# Shaping a nanobody against an anti-sigma factor antagonist

The target was an anti-sigma factor antagonist from Streptomycetaceae, possibly a single domain of the full protein. The site was a mostly helical surface, where a patch of leucines lay among polar and charged side chains. All structures and binding effects described here were predicted by computation, and none was measured in an experiment.

Target sequence: MSTLGINVSEAPPRTTIALTGELDLETCPQVTTVTDELRLRGTTLRVDLSGVTFIGSTSLNMLLSLRLRAEAEGGTLELTGLQHQAERVLALTGTRDLFRILPSVPPVAPGVVGACC

The binder was a 126-residue nanobody (VHH), which started as: EVQLVESGGGLVQAGDSLRLSCTASGRFYNFFTAAWFRQAPGKEREFVSVISLLRGNTDYADSVRGRFSISADSAKNTVYLQMNSLKPEDTAVYYCAVRKLFSPGSLYDPGEYDHWGQGTQVTVSS

Here is the predicted structure of the unmutated complex.
Amino acid sequence: MSTLGINVSEAPPRTTIALTGELDLETCPQVTTVTDELRLRGTTLRVDLSGVTFIGSTSLNMLLSLRLRAEAEGGTLELTGLQHQAERVLALTGTRDLFRILPSVPPVAPGVVGACC
Amino acid sequence: EVQLVESGGGLVQAGDSLRLSCTASGRFYNFFTAAWFRQAPGKEREFVSVISLLRGNTDYADSVRGRFSISADSAKNTVYLQMNSLKPEDTAVYYCAVRKLFSPGSLYDPGEYDHWGQGTQVTVSS
């Protein structure tokens, strides 16, 4: 049985929806129910996928629909927290350039302090 | 749910132009491809034109290429078909249809489209 947690944080002009769990045929309608209540005009809707380890065609169609709706209503859609599998799906389907994707904050790598550069 | 309504059909002379409109109510942005098909009496429904609502690229049946132009206005939830240099063989009921991007099958197959309008009649007399 698929489960999904949805957390909505509103800080105008941005609304963030954090998704945790499984995003599939059974759970995508739950996201749509939440986003249907949002007014997108003049806002940035950020969808945080850091809690989602797998996306497929159903979730990709949902995200694309949300992008089209945001464009039509005069808002924007941003994605953040894409994990490796999601990045690969976007690359293989040729859809990555259709989204505004925020960079991850890379972990601080051990480095050579004081090296000239 | 989406409902599609075509308009702009009518009776015209060969060589005339018409512009068809397909206006959607409901969740138009759940669909990523829009197309026009046509059906003449006694014939099967045939592909006319297609547009990607995500990327804007288009394609046309060979019989209409260079004469017809498909376009979309996402703010108005409307898809257009500009038909120039009309010929009697263009006489048909014209249908608009929409589908999701990742459905299997050919963009040219009417069986691959999820929702259809009721159609608008175009009649071209010589």

Residues are numbered sequentially along each chain, without an antibody numbering scheme.

In the starting model, the nanobody gripped mainly with two of its three binding loops. In CDR1, Arg27 formed a salt bridge with target Asp36, Tyr29 and Asn30 hydrogen-bonded to target Ser65, and Phe32 rested on the leucine patch. In CDR2, Leu54 shared that patch and Arg55 paired with target Asp97. Each variant was made from the best design so far, called the parent sequence, and compared with it.

## CDR1 and CDR2 on the leucine patch

Phe31Met + Arg55Tyr, spanning CDR1 and CDR2, was a poorer predicted binder than the starting sequence. Phe31 had only grazed target Leu68, whereas Arg55 had paired with the target's Asp97, hydrogen-bonded to its Gly94 backbone and leaned on its Leu98. Neutral tyrosine cannot make that salt bridge, a plausible cost, although the variant could not be placed reliably enough to read its contacts.

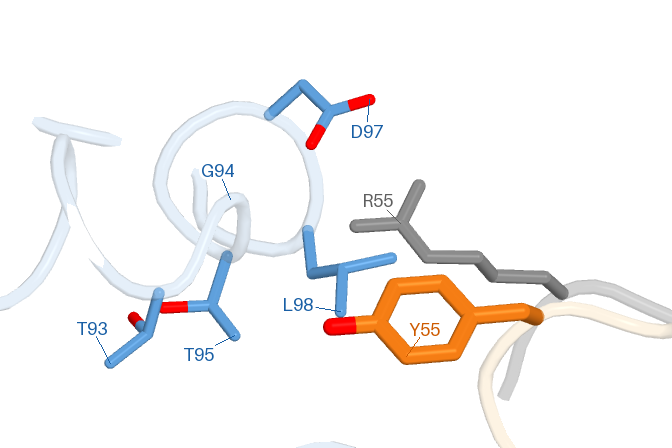
Arg55Tyr laid onto the parent's pose near target Gly94, Asp97 and Leu98, with the old side chain gray, the new one orange and target residues blue. In every panel, a dashed line is a polar contact in that particular model; some don't hold up in repeat predictions, and the text doesn't count them.

Changing two CDR1 aromatics, Tyr29Pro + Phe32Asn, gave a poorer predicted binder with an uncertain pose. Tyr29 had lain against target Leu68 and Arg69 while its backbone bonded to Ser65, and Phe32 had covered target Asn61, Leu64 and Leu68. Proline restricts the backbone and asparagine is small and polar, so both loop shape and hydrophobic contact may have suffered.

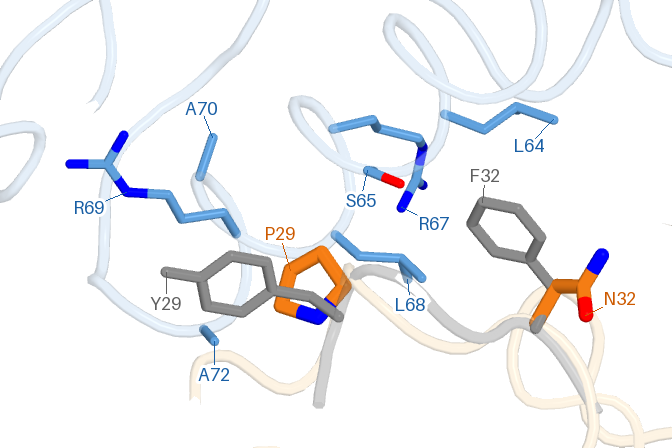
Tyr29Pro + Phe32Asn laid onto the parent's pose, beside target Leu64, Ser65, Leu68 and Arg69.

Tyr29His + Leu54Val was also a poorer predicted binder. In the parent sequence, CDR2's Leu54 nestled among target Leu64, Leu68 and Leu98. Valine is hydrophobic but has less reach, and histidine offers a smaller, more polar ring than Tyr29. Looser packing around target Leu68 is a reasonable guess, with no dependable pose to confirm it.

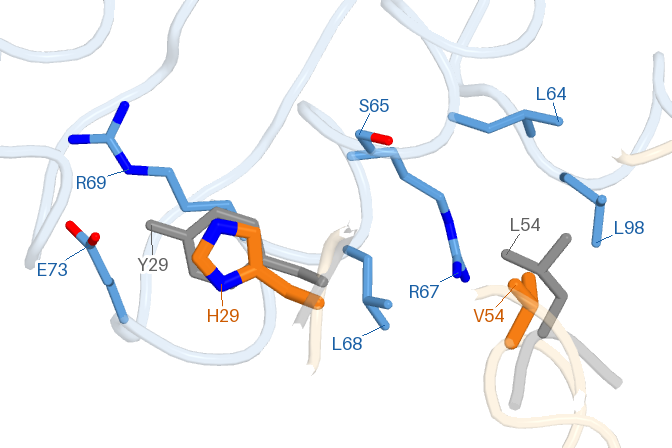
Tyr29His + Leu54Val with target Leu64, Leu68, Arg69 and Leu98.

## The rim of the interface

With Leu53Ile + Phe102Ile, in CDR2 and CDR3, the nanobody became a poorer predicted binder. Leu53 had merely brushed target Leu68, and Phe102 had no consistent partner. Those sparse contacts did not explain the loss, and the variant's placement was unresolved.

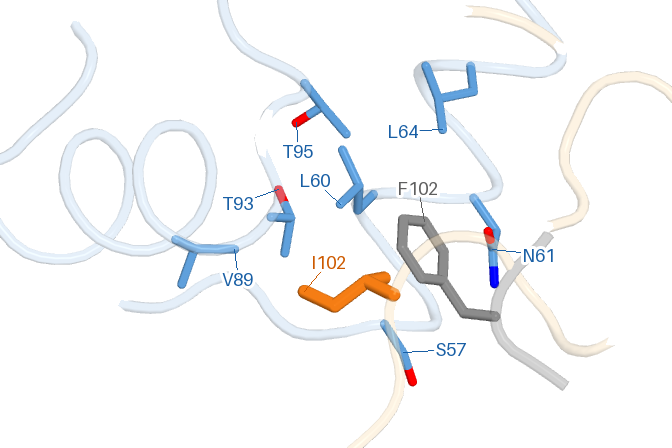
Phe102Ile near target Leu60, Asn61, Leu64 and Thr95.

Tyr29Asn + Arg55Lys produced a poorer predicted binder, again without a clear binding mode. Lysine kept the positive charge suited to target Asp97, but lacked the broad guanidinium group that lets arginine engage several partners. Asparagine removed the CDR1 ring that had covered target Leu68 and Arg69. Either mutation could have been responsible.

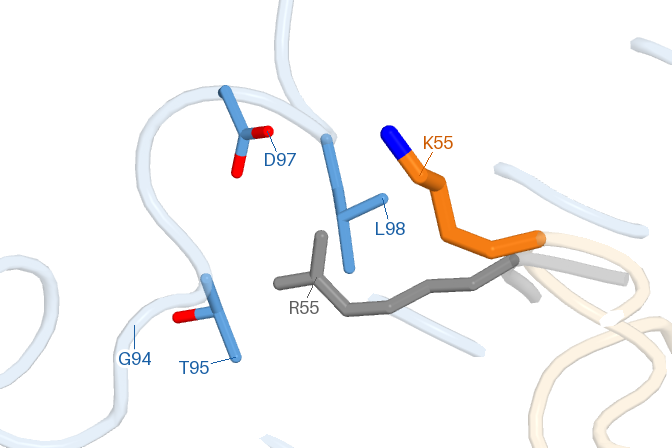
Arg55Lys laid onto the parent's pose, next to target Gly94, Asp97 and Leu98.

The single CDR3 mutation Lys100Leu made a poorer predicted binder, so the starting design remained the parent sequence. Lys100 had no lasting contact with the target, and the leucine variant had no trustworthy pose. The contacts offered no reason why trading a charge for a hydrophobic side chain hurt here.

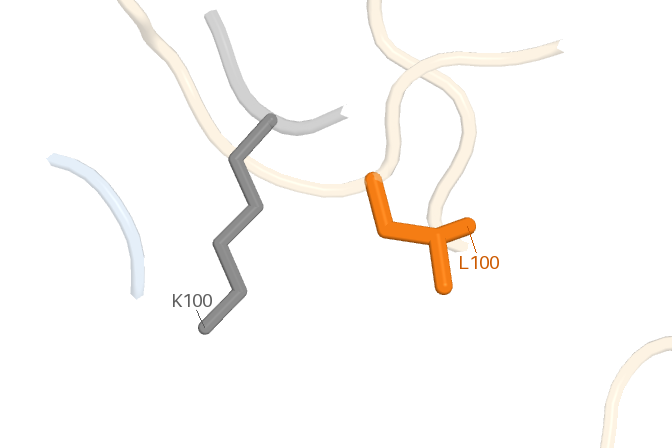
Lys100Leu, with no target residue close enough to draw.

Phe31Ile + Leu101Arg, in CDR1 and CDR3, was a better predicted binder and became the parent sequence. Like the residues they replaced, Ile31 only skimmed target Leu68 and Arg101 only skimmed target Asn61. The difference appeared next door, where the nanobody's Phe102 gained a backbone hydrogen bond to target Asn61 and settled against Thr95. The pair may have helped indirectly by repositioning CDR3, though neither mutation was tested alone.

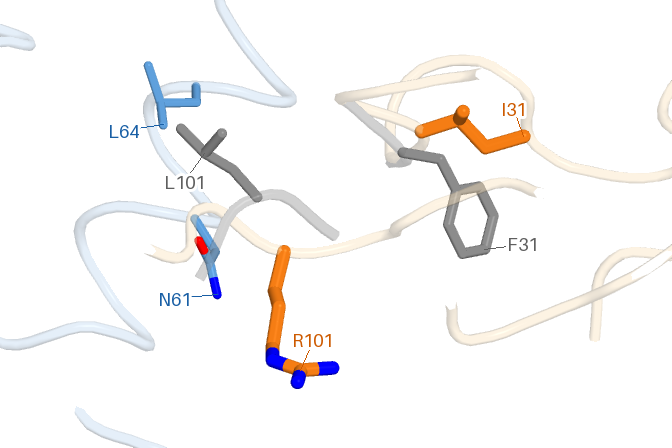
Phe31Ile + Leu101Arg with target Asn61 and Leu64.

Ile31Phe + Leu53Asp restored the original CDR1 residue and added a charge to CDR2, yielding a far poorer predicted binder. Ile31 had lightly touched target Leu68, and Leu53 both Arg67 and Leu68. The variant had no reliable pose. A carboxylate may be costly beside the leucine patch, and the reversion may also have undone part of the earlier gain.

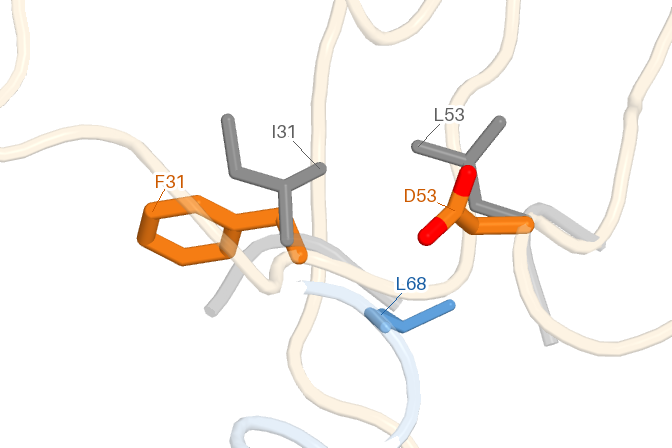
Ile31Phe + Leu53Asp laid onto the parent's pose, near target Leu68.

Thr33Asp + Lys100Leu gave a better predicted binder, and both mutations were carried forward. Neither position, one in CDR1 and one in CDR3, made steady contact with the target before or after, leaving the gain unexplained. Lys100Leu had hurt on its own in the starting sequence, so either its effect depended on the surrounding mutations or Asp33 outweighed it.

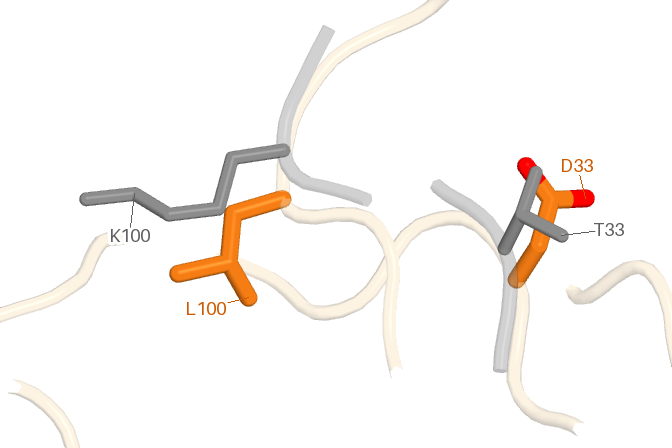
Thr33Asp + Lys100Leu, with no target residue within drawing distance.

## The side chains facing target Leu64 and Leu68

Asn30Thr + Leu54Phe, in CDR1 and CDR2, was a far poorer predicted binder than the new parent sequence. Asn30 had by then only a glancing contact with target Ser65, but Leu54 fitted against target Leu64, Leu68 and Leu98 and made a backbone hydrogen bond to Arg67. A rigid phenyl ring may have been too bulky there, although the variant's position was too uncertain to show a clash.

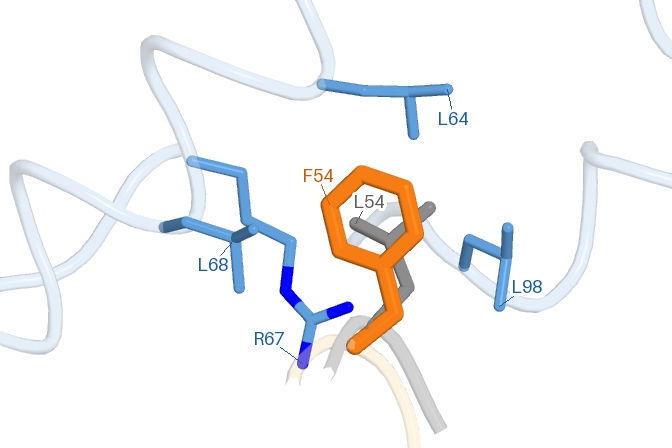
Leu54Phe among target Leu64, Arg67, Leu68 and Leu98.

Phe32Gln + Arg55Asn likewise left a much poorer predicted binder, with no well-defined pose. Phe32 had pressed on target Leu64, Ser65 and Leu68, while Arg55 still held target Gly94, Asp97 and Leu98. Putting neutral amides in their place probably sacrificed CDR1's hydrophobic cover and CDR2's salt bridge together.

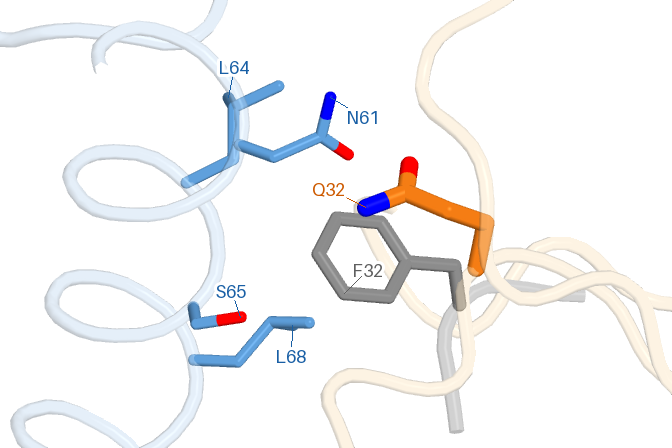
Phe32Gln laid onto the parent's pose, facing target Asn61, Leu64, Ser65 and Leu68.

Phe32Tyr + Leu54Phe put aromatic rings at both positions and was a far poorer predicted binder. The original side chains had shared target Leu64 and Leu68, and their replacements could not be located with confidence. The extra hydroxyl and larger ring may have crowded that surface. Because Leu54Phe had appeared in another large loss, this result said little about tyrosine alone.

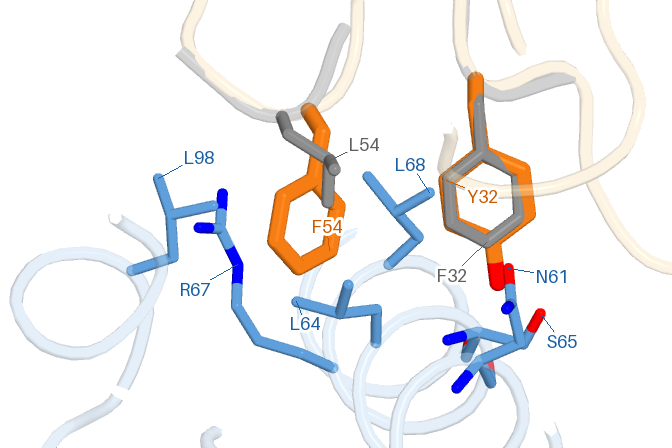
Phe32Tyr + Leu54Phe laid onto the parent's pose, with target Leu64, Leu68 and Leu98.

## CDR3 and the surface around target Asn61

Combining Phe32Ile + Phe102Gln resulted in a far poorer predicted binder that lacked a convincing pose. It removed two rings from target Leu64: CDR1's Phe32, which also covered target Ser65 and Leu68, and CDR3's Phe102, which also reached target Thr95. Isoleucine is hydrophobic, but it may have been unable to replace the broad, flat face of Phe32.

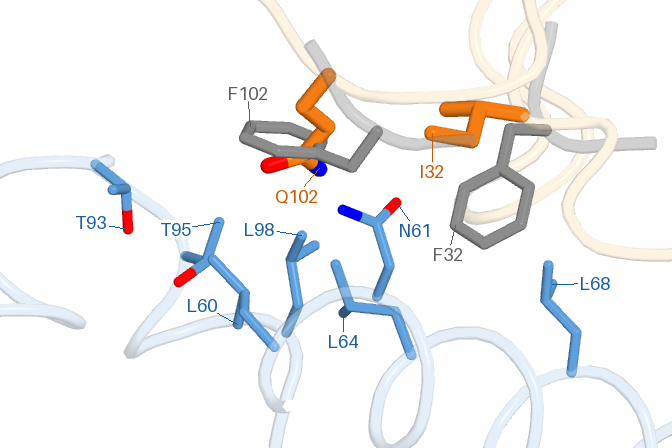
Phe32Ile + Phe102Gln near target Asn61, Leu64, Leu68 and Thr95.

The double reversion Asp33Thr + Arg101Leu was a far poorer predicted binder. Position 33 in CDR1 still had no steady target contact, and Leu101 actually sat more firmly on target Asn61 than arginine had. Direct contacts therefore did not account for the drop. An effect on loop conformation is one possibility.

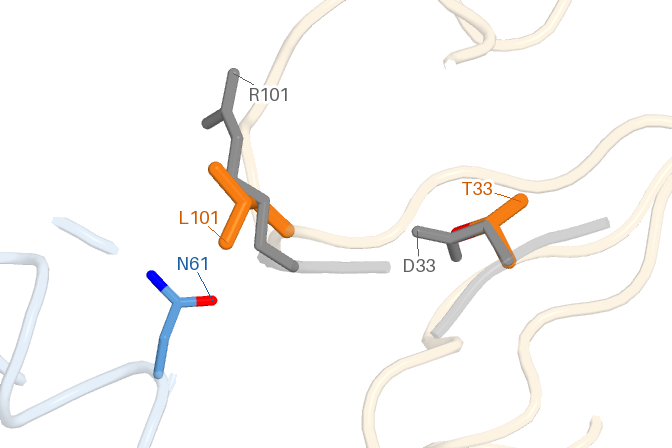
Asp33Thr + Arg101Leu with target Asn61.

Arg101Asn + Phe102Thr, both in CDR3, was about as good a predicted binder as the parent sequence, which was retained. Asn101 grazed target Asn61 as arginine had. Thr102 only brushed target Leu60, Asn61 and Leu64, giving up Phe102's backbone hydrogen bond and its packing against target Leu64 and Thr95. Neither Arg101 nor Phe102 seemed indispensable, which suggests, without proving, that positions 32 and 33 mattered in the two preceding losses.

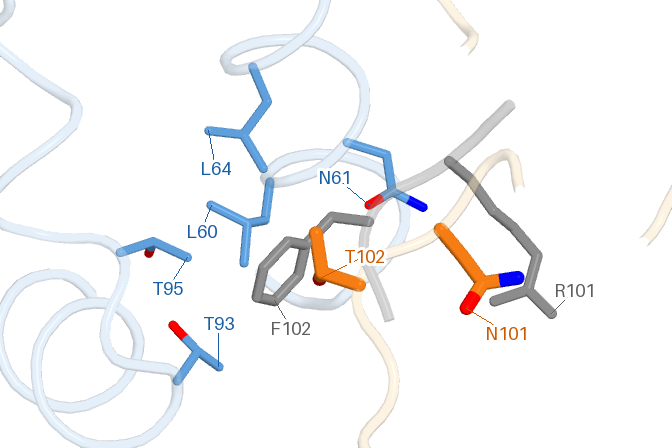
Arg101Asn + Phe102Thr beside target Leu60, Asn61, Leu64 and Thr95.

Ser106Leu, further along CDR3, made a better predicted binder and was kept. As the only mutation, it accounted for the gain, yet neither serine nor leucine consistently touched the target. The larger hydrophobic side chain might have steadied the loop against the nanobody's own surface, but the interface contacts supplied no explanation.

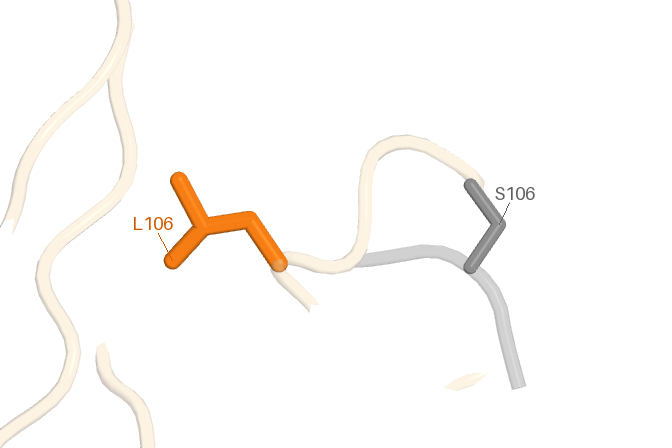
Ser106Leu with the old binder laid onto the new pose and no target residue near enough to draw.

## The whole interface

The best design carried Phe31Ile + Thr33Asp + Lys100Leu + Leu101Arg + Ser106Leu. It was a far better predicted binder than the starting nanobody, and its interface was modelled with confidence.

Its sequence was: EVQLVESGGGLVQAGDSLRLSCTASGRFYNIFDAAWFRQAPGKEREFVSVISLLRGNTDYADSVRGRFSISADSAKNTVYLQMNSLKPEDTAVYYCAVRLRFSPGLLYDPGEYDHWGQGTQVTVSS

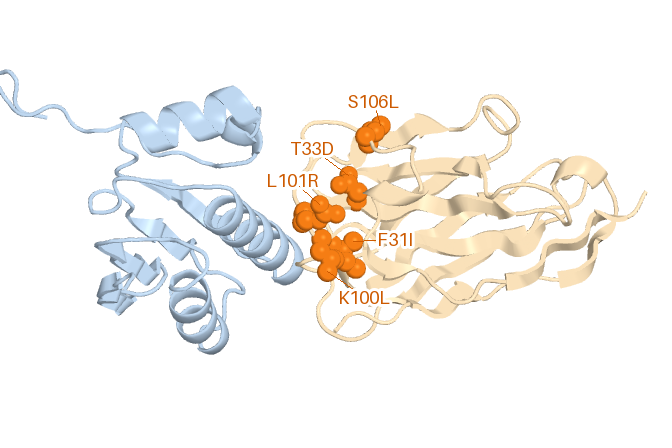
The whole final complex, with the target pale blue, the nanobody pale orange and side chains that differ from the start as orange spheres.

The predictions favored hydrophobic cover for target Leu64, Leu68 and Leu98, supplied by aromatic rings at nanobody positions 29 and 32 and a leucine at 54. Around that core, they favored an arginine at 55 to engage target Asp97 and the Gly94 backbone. The nanobody's Asn30 and Tyr29 backbone hydrogen-bonded to target Ser65. Arg27, which was never varied, paired with target Asp36 while lying near the like charge of target Arg69. Phe102 added a backbone hydrogen bond to target Asn61 and packing against Leu64, Thr93 and Thr95, although threonine was tolerated there alongside Asn101.

Every variant that altered nanobody position 29, 32, 54 or 55 was a poorer predicted binder, though each carried two mutations. With that caveat, the predictions argued against removing those rings, resizing Leu54, replacing Arg55 or placing an acid at position 53. They favored keeping the core intact and varying the CDR1 and CDR3 residues around it, where all the retained mutations made little or no direct contact with the target.